Target, acyl carrier protein from Legionella: MKREQVTERIQELFRDVFDDQSLVIHESMSSSNLATWDSLHHISLLVAIQNEFQIKFSLIEIQDLQNIGSIIDLILQHVNAE

Starting antibody Fv (chains H: and L:, each numbered sequentially; residues without a prefix are the target's): VH: EVQLVESGGGLVQPGGSLRLSCAASGFTISNKVIHWVRQAPGKGLEWVAYIRVSFGTTYYADSVKGRFTISADTSKNTAYLQMNSLRAEDTAVYYCARFPVRPHRGSESYWGQGTLVTVSS VL: DIQMTQSPSSLSASVGDRVTITCRASQSIISFLAWYQQKPGKAPKLLIYSASSLQSGVPSRFSGSRSGTDFTLTISSLQPEDFATYYCQQVINLPFTFGQGTKVEIK

In silico complex, binder last:
């Protein structure tokens, strides 16, 4: 998959999880600069991503996430792995 | 008012086919996940299938993989379950549903009334 | 697949009794668990989401709790309208599996 395709899919997941159809994601967004992104939304988002892409993140991978850009990077690593 | 209404159930012979419909009103399915859940007479609930309508992402229970196909038509605001190669063990009431997955939105739980599928010779 | 083992399969209790129903997940589901009530001939009705959050319109006598992979639905004072079958469901990983159900009968 390409980065643009992943971004389109997670854009919908963010809108669904945060219950905000006007939300537009940017790669620099994180739980530190989006007030509604608390720990429960974070976990719910990761669950939604793992189900949508049929991937499983390790605890170390989850702990290393910094922002949406790093989430996209991690998704691409998993979906493009052979 | 949010509603899901199933239709298309009936009596069918083993090996036959049937298509169920799940008509939604009060919300648009285009950016939603729709599930099918079944319940055999006197038995518990069994999750059957899942569709994320926007991307067409689908998942199936092992018991129905290769025989059932979930789909959606956003112009009709309707999801479908195509059931092929039906077996007696597929006899059940079939529900379409939305489940709460968000921490603050439990009100996102909606179930239809169900439609009965009977597979019998 | 995540197996949800529900116990007991049935119970009888009197009006006013405290009733507990348990559900055990075969692996961690965090708090991604729902409890449903189903009356004969009706669709399931959501009672509890996220293991312990009470759905709007559900009486406060219903509560949910989690200890590790063990989940409990409690009815603090059973009422005549609580005669039903109760199901747990995990919603963390597909397939979103249900427990086998607990039938609650009023003596």
């Amino acid at each position: 998959m390409k980065r643009e395709q992943v971004t389109e899919r997670i854009q919908e997941l963010f809108r669904d999880v945060f219950d905000d159809q006007s939300l537009v994601i940017h790669e620099s967004m994180s739980s530190s600069n989006l007030a509604t992104w608390d720990s429960l939304h974070h976990i719910s988002l990761l669950v939604a991503i793992q189900n949508e892409f049929q991937i499983k993140f390790s605890l170390i991978e989850i702990q290393d996430l910094q922002n949406i850009g790093s989430i996209i990077d991690l998704i691409l690593q998993h979906v493009n792995a052979e | 008012e949010v509603q899901l209404v199933e239709s298309g159930g009936g009596l069918v012979q083993p090996g036959g086919s049937l298509r169920l419909s799940c008509a939604a009103s009060g919300f648009t399915i285009s950016n939603k996940v729709i599930h099918w859940v079944r319940q055999a007479p006197g038995k518990g609930l069994e999750w059957v299938a899942y569709i994320r309508v926007s991307f067409g992402t689908t998942y199936y229970a092992d018991s129905v993989k290769g025989r059932f196909t979930i789909s959606a038509d956003t112009s009709k605001n309707t999801a479908y379950l195509q059931m092929n190669s039906l077996r007696a063990e597929d006899t059940a009431v079939y529900y379409c549903a939305r489940f709460p997955v968000r921490p603050h939105r439990g009100s996102e739980s909606y179930w239809g009334q169900g439609t009965l599928v009977t597979v019998s010779s | 697949d995540i197996q949800m083992t529900q116990s007991p399969s049935s119970l009888s209790a009197s009006v006013g009794d405290r009733v507990t129903i348990t559900c055990r997940a075969s692996q961690s589901i965090i708090s991604f668990l729902a409890w449903y009530q189903q009356k004969p001939g009706k669709a399931p009705k959501l009672l509890i989401y996220s293991a312990s959050s009470l759905q709007s319109g559900v009486p406060s006598r219903f509560s949910g709790s989690r200890s590790g992979t063990d989940f409990t639905l409690t009815i603090s004072s059973l009422q005549p309208e609580d005669f039903a079958t109760y199901y747990c469901q995990q919603v963390i990983n597909l397939p979103f599996t249900f427990g086998q159900g607990t039938k609650v009968e009023i003596k």

All structures here are predictions, and effects on binding are inferred from scoring their interfaces, not from measurement.

Q: What happens when H:Phe55, in CDR-H2, is changed to Leu?

A: The edit is predicted to boost binding greatly. Both side chains lie against Arg9 and Glu12 on a target helix, while elsewhere H:Asn31 gains packing on Gln21 and H:His104 a hydrogen bond to His41. The smaller, more flexible leucine may fit better, though the contacts hardly explain so large an effect. This variant becomes the parent sequence, the best design so far and the basis for further edits.

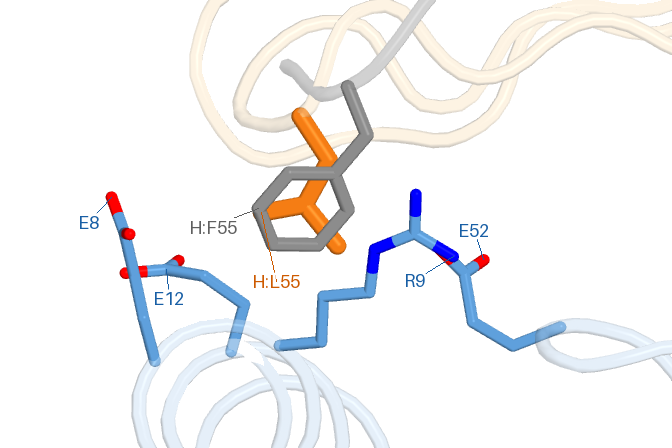
H:Phe55 to Leu beside Glu8, Arg9, Glu12 and Glu52, with the old side chain gray, the new one orange and the target's residues blue. The close-ups each come from a single predicted structure, whose polar contacts are dashed; the text counts only contacts that most of the models share.

Q: How does a variant with H:Asn31 to Ile in CDR-H1 and L:Asn93 to Trp in CDR-L3 compare?

A: It is superior by the score. H:Ile31 gives up a hydrogen bond to Gln21 but still rests against it. Where L:Asn93 only grazed Asn51, the broad tryptophan ring covers Val47, Gln50, Asn51 and Lys56. That added surface is a plausible source of the gain, although neither edit is tested alone. Both enter the parent sequence.

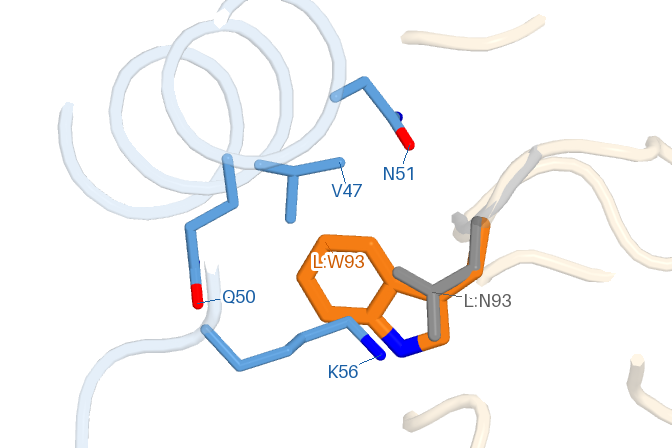
L:Asn93 to Trp, with Val47, Gln50, Asn51 and Lys56.

Q: What follows from two CDR-H2 edits, H:Arg52 to Tyr and H:Leu55 to His?

A: Predicted affinity is far lower. In the parent sequence, H:Arg52 lies against Leu13 and forms salt bridges with Asp16 and Glu52, while H:Leu55 contacts Arg9, Glu12 and Glu52. The variant cannot be placed reliably on the target, so its contacts are unknown. Removing a positive charge from this acidic patch is a possible cause. Neither edit is kept.

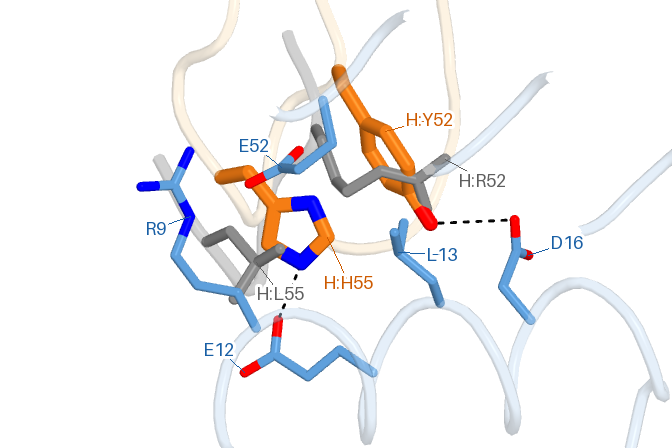
H:Arg52 to Tyr and H:Leu55 to His, with Arg9, Glu12, Leu13, Asp16 and Glu52.

Q: What is the effect of H:Tyr59 to Phe in CDR-H2 together with H:Pro103 to Thr in CDR-H3?

A: The pair is predicted to be harmless, with no clear benefit. Lacking the hydroxyl, H:Phe59 loses the hydrogen bonds to the backbone of Asn51 and Glu52 but stays against Gln54. H:Pro103 only brushed Leu40 and Ser44, and threonine makes no lasting contact. The lost interactions appear dispensable. The parent sequence stays as it is.

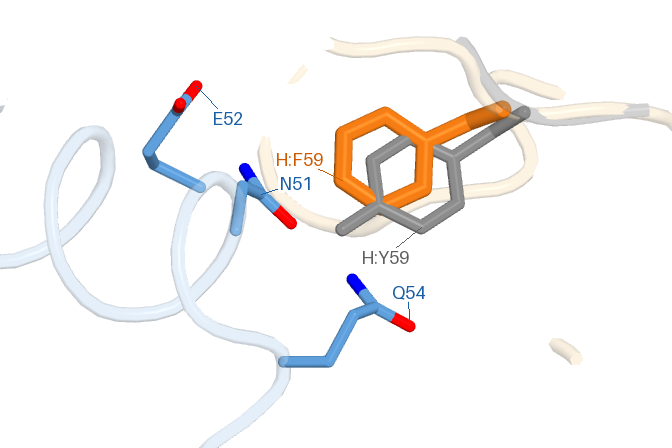
H:Tyr59 to Phe, with Asn51, Glu52 and Gln54.

Q: Suppose L:Ile30 in CDR-L1 becomes Leu and L:Leu94 in CDR-L3 becomes Ile. What then?

A: Predicted affinity is about the same. L:Leu30 loses a marginal contact with Ile43. L:Ile94, like leucine, packs against Asn51 and hydrogen-bonds to it through the backbone, and H:Ser54 gains a hydrogen bond to Glu12. Exchanging these similar hydrophobic side chains seems to matter little, and the edits are not carried forward.

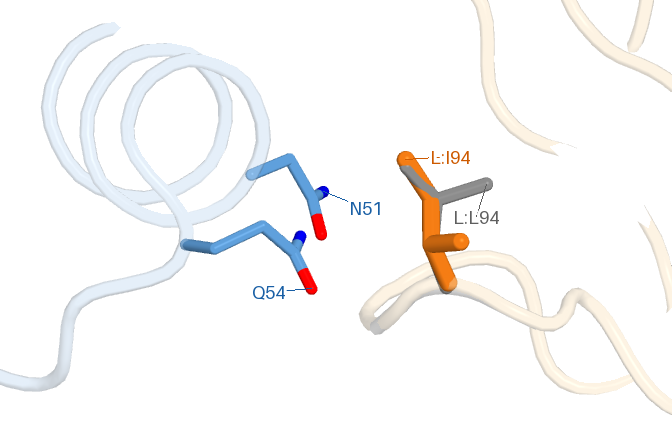
L:Leu94 to Ile, with Asn51 and Gln54.

Q: How do L:Trp93 to Arg and L:Leu94 to Tyr, neighbors in CDR-L3, fare together?

A: They are predicted to diminish binding sharply. Arginine loses Val47 and only skims Gln50, Asn51 and Lys56, whose positive charge it shares. L:Tyr94 retains the backbone hydrogen bond to Asn51 but no longer packs there. The loop's lost packing probably outweighs a new contact between H:Arg102 and Ser44. Both edits are dropped.

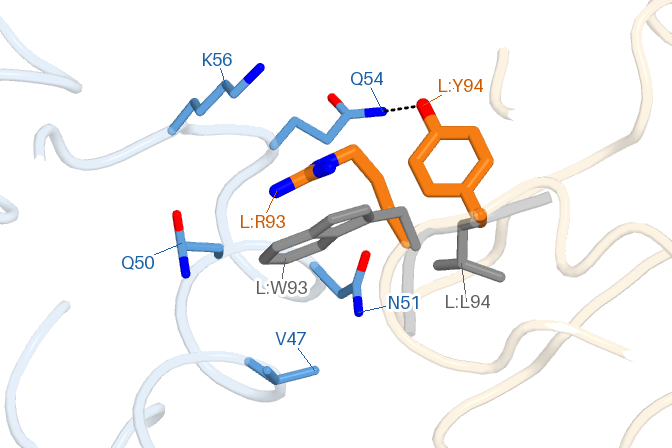
L:Trp93 to Arg and L:Leu94 to Tyr, with Val47, Gln50, Asn51, Gln54 and Lys56.

Q: What does L:Leu94 to Gln do on its own?

A: This variant is inferior by the score. Glutamine keeps the backbone hydrogen bond and adds a bond to Gln54, while H:Ser30 and H:Ser54 gain bonds to Gln21 and Glu12. However, the packing against Asn51 disappears, and L:Trp93 leaves Val47. Snug nonpolar contact seems worth more here than extra hydrogen bonds, which must compete with water. Leucine stays.

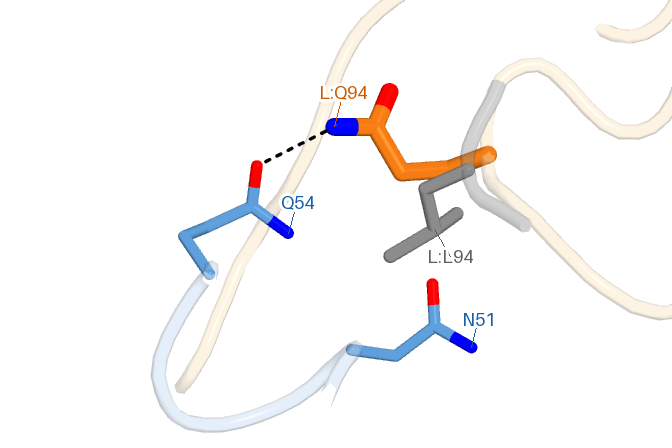
L:Leu94 to Gln, with Asn51 and Gln54.

Q: What comes of H:Ser54 to Arg in CDR-H2 combined with H:Phe99 to Leu in CDR-H3?

A: The combination is predicted to be helpful. Serine lay against Glu12; the long, positive arginine does so too, adding a salt bridge to it and a hydrogen bond to Gln21. Neither residue at H:99 contacts the target steadily. H:His104 gains packing on Val17 and hydrogen bonds to its backbone and to Ser44, while H:Tyr59 loses its bonds to the target backbone. The new charge pair is an appealing explanation, but H:Leu99 could act indirectly. Both edits join the parent sequence.

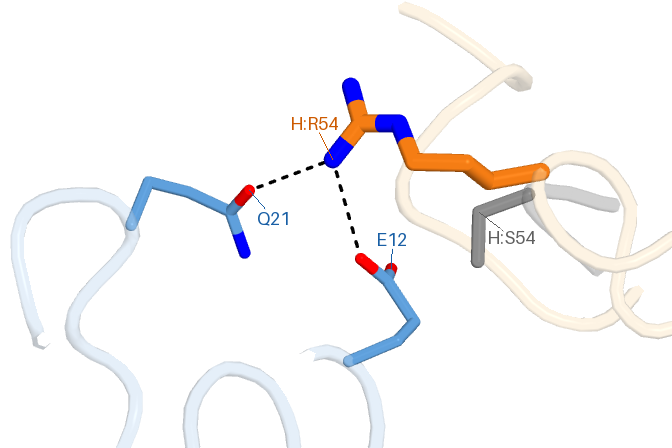
H:Ser54 to Arg, with Glu12 and Gln21.

Q: How does H:Arg52 to Lys affect the complex?

A: Predicted affinity is much lower. Lysine preserves the salt bridge to Glu52 but loses both Asp16 and Leu13. H:Arg54 now sits near the like-charged Arg15, and the hydrogen bonds from H:Thr57 to Arg9 and H:His104 to Ser44 vanish. Charge alone is apparently insufficient: arginine's longer reach and broad guanidinium group may be needed to span both acids. The edit is discarded.

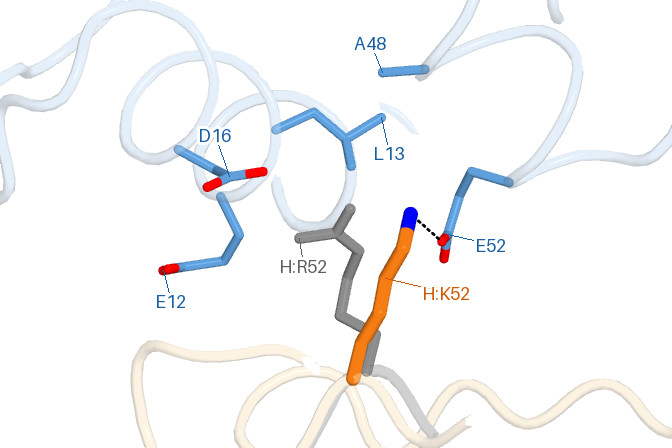
H:Arg52 to Lys, with Glu12, Leu13, Asp16, Ala48 and Glu52.

Q: And H:Arg52 to Leu?

A: Leucine is predicted to diminish binding. It forms neither salt bridge and makes only glancing contact with Leu13 and Glu52, probably leaving the acids without a partner. H:Arg54 again approaches Arg15, and H:His104 trades its hydrogen bond to Ser44 for one to His41. The contacts do not explain why lysine fares worse still. Arginine remains.

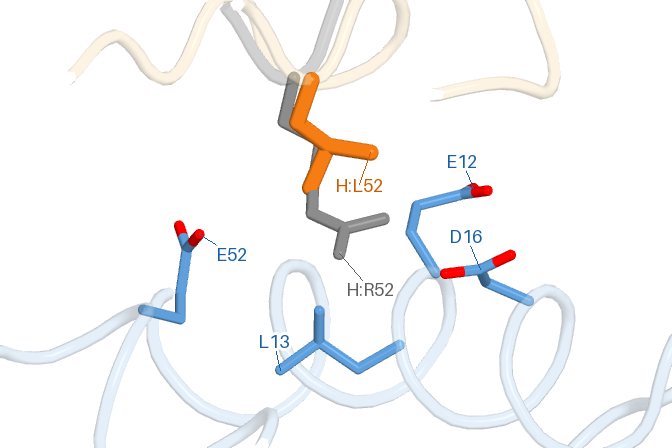
H:Arg52 to Leu, with Glu12, Leu13, Asp16 and Glu52.

Q: What is the result of H:Ile31 to Phe with L:Phe32 to Ile, in the first CDR of each chain?

A: Together they are predicted to be harmful. H:Phe31 lies against Gln21 as isoleucine did, although H:Arg54 loses its hydrogen bond there. L:Phe32 covered the hydrophobic helix residues Ile43 and Val47, and the smaller isoleucine holds neither. Uncovering that patch may be the main cost, but the edits are not separated. The parent sequence is unchanged.

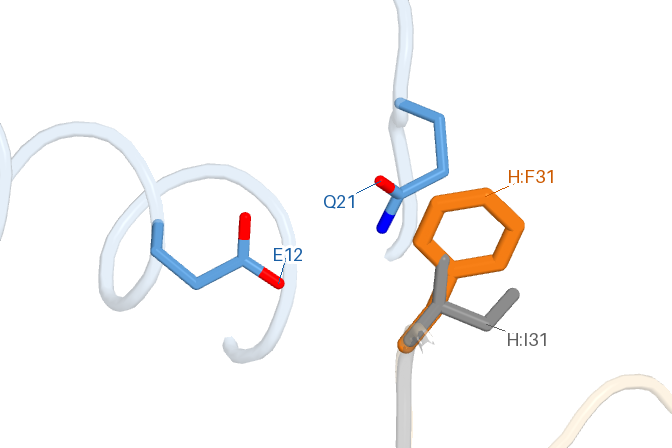
H:Ile31 to Phe, with Glu12 and Gln21.

Q: Where do H:Thr57 to Gly in CDR-H2 and L:Phe32 to Asn leave the design?

A: It is far inferior by the score. Threonine hydrogen-bonded to Arg9 and Glu52 and packed against the latter; glycine, with no side chain, scarcely reaches Glu52. The small, polar L:Asn32 loses Ile43 and Val47. H:Tyr59 gains contacts with Glu52, but H:His104 loses its bond to Ser44. Weakening two separate sites probably accounts for the drop, and neither edit is adopted.

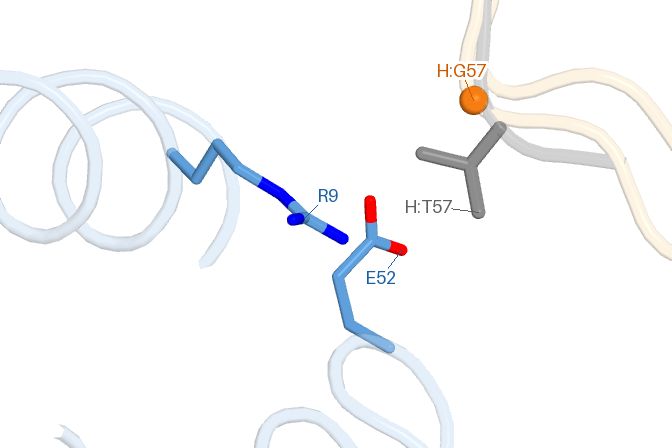
H:Thr57 to Gly, with Arg9 and Glu52.

Q: What about H:Arg52 to Asn alongside L:Ile30 to Asp?

A: Predicted affinity is lower. The short, neutral asparagine has no stable contact in place of arginine's salt bridges and packing. L:Asp30 grazes Ile43 just as isoleucine did. Hydrogen bonds from H:Arg54 to Gln21 and H:His104 to Ser44 also go. The single edits at H:52 suggest that losing arginine could suffice to explain this. The variant is set aside.

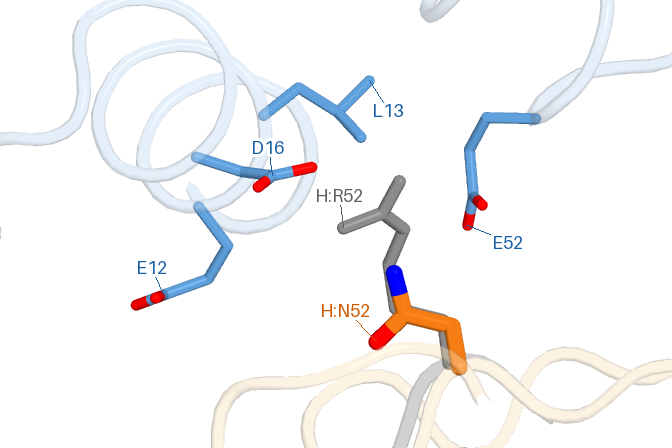
H:Arg52 to Asn, with Glu12, Leu13, Asp16 and Glu52.

Q: How does the design respond to H:Leu55 to Phe plus L:Trp93 to Phe?

A: The pair is predicted to diminish binding. L:Phe93 retains only Gln50, giving up Val47, Asn51 and Lys56. H:Phe55 adds Glu8 to its contacts with Arg9 and Glu12, and H:Pro103 meets Ser44, but H:Arg54, H:Thr57 and H:His104 each lose a hydrogen bond. Both edits may contribute, since leucine already outperformed phenylalanine at H:55 and the smaller ring at L:93 covers less. Neither is retained.

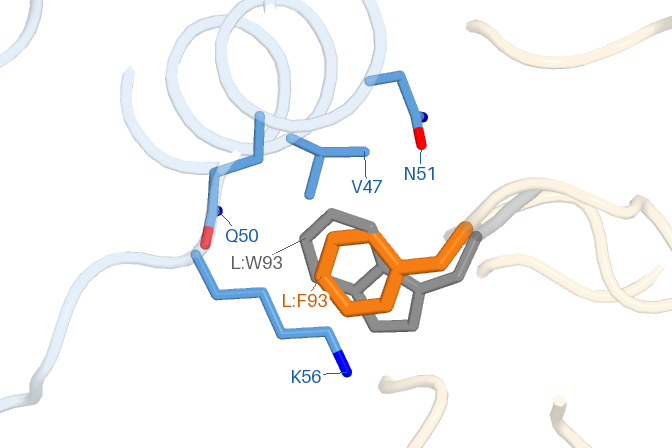
L:Trp93 to Phe, with Val47, Gln50, Asn51 and Lys56.

Q: What happens with H:Arg105 to Gln in CDR-H3?

A: The edit is predicted to be harmless, though not helpful. Arginine formed salt bridges with Asp16 and Asp19, packed against Asp19 and hydrogen-bonded to the Asp16 backbone. Glutamine merely brushes Val17, Phe18 and Asp19, while H:His104 gains a bond to His41. The contacts do not explain the tolerance, although H:Arg52 and H:Arg102 may already satisfy Asp16. The parent sequence keeps arginine.

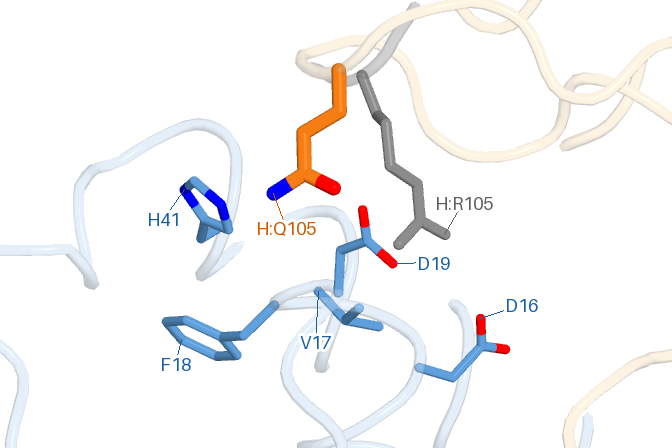
H:Arg105 to Gln, with Asp16, Val17, Phe18, Asp19 and His41.

Q: How does H:Arg52 to Met compare with the parent sequence?

A: It is inferior by the score. The long, flexible methionine packs against Glu12 and Leu13 but cannot form salt bridges. H:Arg54 nears Arg15, H:Pro103 meets Ser44, and H:His104 exchanges its hold on Val17 and Ser44 for a hydrogen bond to His41. Packing alone seems unable to replace the pairing with Asp16 and Glu52, so arginine stays.

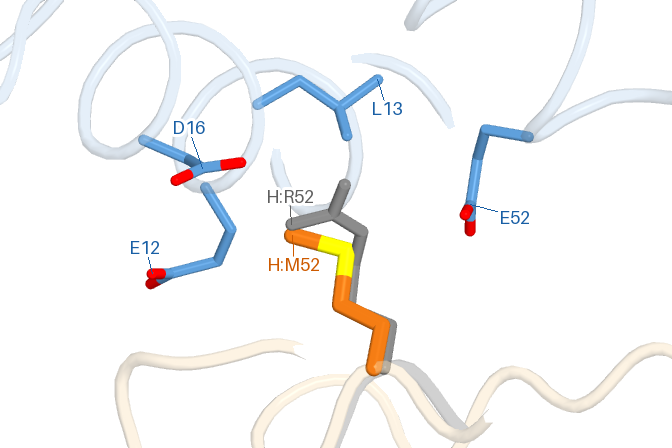
H:Arg52 to Met, with Glu12, Leu13, Asp16 and Glu52.

Q: What do H:Ile31 to Leu and H:Thr57 to Glu do in combination?

A: They are predicted to be very harmful. H:Leu31 preserves the contact with Gln21. H:Glu57 packs against Arg9 and forms a salt bridge with it, but loses threonine's hydrogen bond and packing with Glu52. H:His104 also releases Ser44, and L:Trp93 leaves Lys56. A negative charge may be unwelcome so near Glu52, though this edit is not tested alone. Both are rejected.

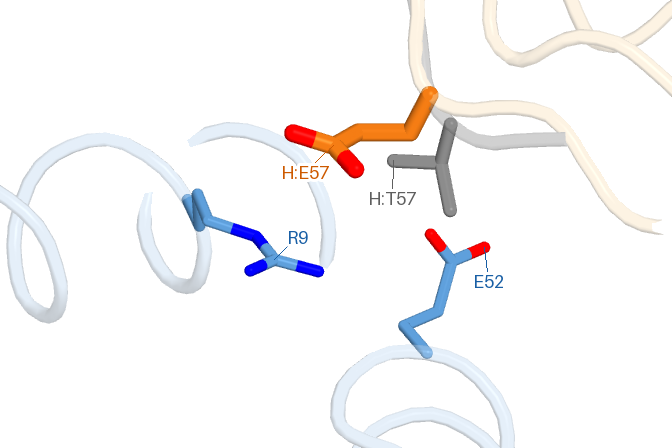
H:Thr57 to Glu, with Arg9 and Glu52.

Q: What is the outcome of H:Leu55 to Val with H:Tyr59 to Leu?

A: Predicted affinity is lower. The shorter valine keeps Glu12 but loses Arg9, while H:Leu59 still rests on Gln54. Between them, H:Thr57 loses its contacts with Arg9 and Glu52, although H:Tyr50 and H:Arg52 gain contacts with Glu52. Shrinking both of threonine's flanking residues may unsettle this stretch of CDR-H2. The edits are not kept.

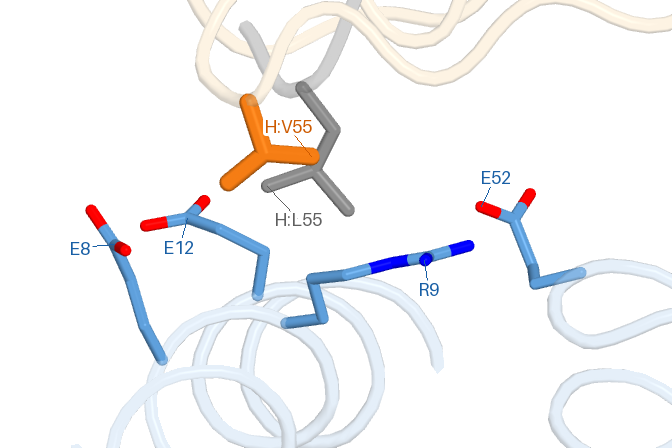
H:Leu55 to Val, with Glu8, Arg9, Glu12 and Glu52.

Q: Which design is best overall, and what does this target favor?

A: The best carries H:Asn31 to Ile, H:Ser54 to Arg, H:Phe55 to Leu, H:Phe99 to Leu and L:Asn93 to Trp. It is far superior to the start by the score, and its interface is modelled with confidence.

Its sequence is: VH: EVQLVESGGGLVQPGGSLRLSCAASGFTISIKVIHWVRQAPGKGLEWVAYIRVRLGTTYYADSVKGRFTISADTSKNTAYLQMNSLRAEDTAVYYCARLPVRPHRGSESYWGQGTLVTVSS VL: DIQMTQSPSSLSASVGDRVTITCRASQSIISFLAWYQQKPGKAPKLLIYSASSLQSGVPSRFSGSRSGTDFTLTISSLQPEDFATYYCQQVIWLPFTFGQGTKVEIK

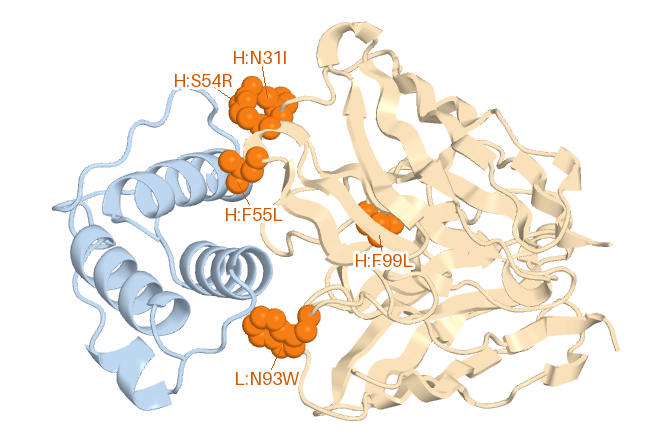
The whole final complex, with the target pale blue, the binder pale orange and side chains that differ from the start as orange spheres.

On the acidic patch of Glu12, Asp16 and Glu52, the predictions favor arginines. The evidence is firmest at H:52, where even lysine is no substitute; H:Arg54, which pairs with Glu12, arrives only with a second edit. Nearby, they favor leucine at H:55 over a larger ring or a shorter branch, and a small, neutral hydrogen-bonding threonine at H:57 between Arg9 and Glu52.

Along the helix bearing Ile43, Val47 and Asn51, they favor broad nonpolar cover: phenylalanine at L:32, tryptophan at L:93, and leucine or isoleucine at L:94, supported by L:Ile92. The support for the two aromatic residues comes from paired edits. H:Arg102 and H:His104 also contact the target around Asp16, Val17 and Ser44 but are never varied, whereas L:30, H:103, H:105 and the H:Tyr59 hydroxyl appear tolerant of the changes tried.

The predictions argue against replacing H:Arg52, removing the side chain or adding an acid at H:57, shrinking the light chain's aromatic residues, and trading the packing at L:94 for a hydrogen bond.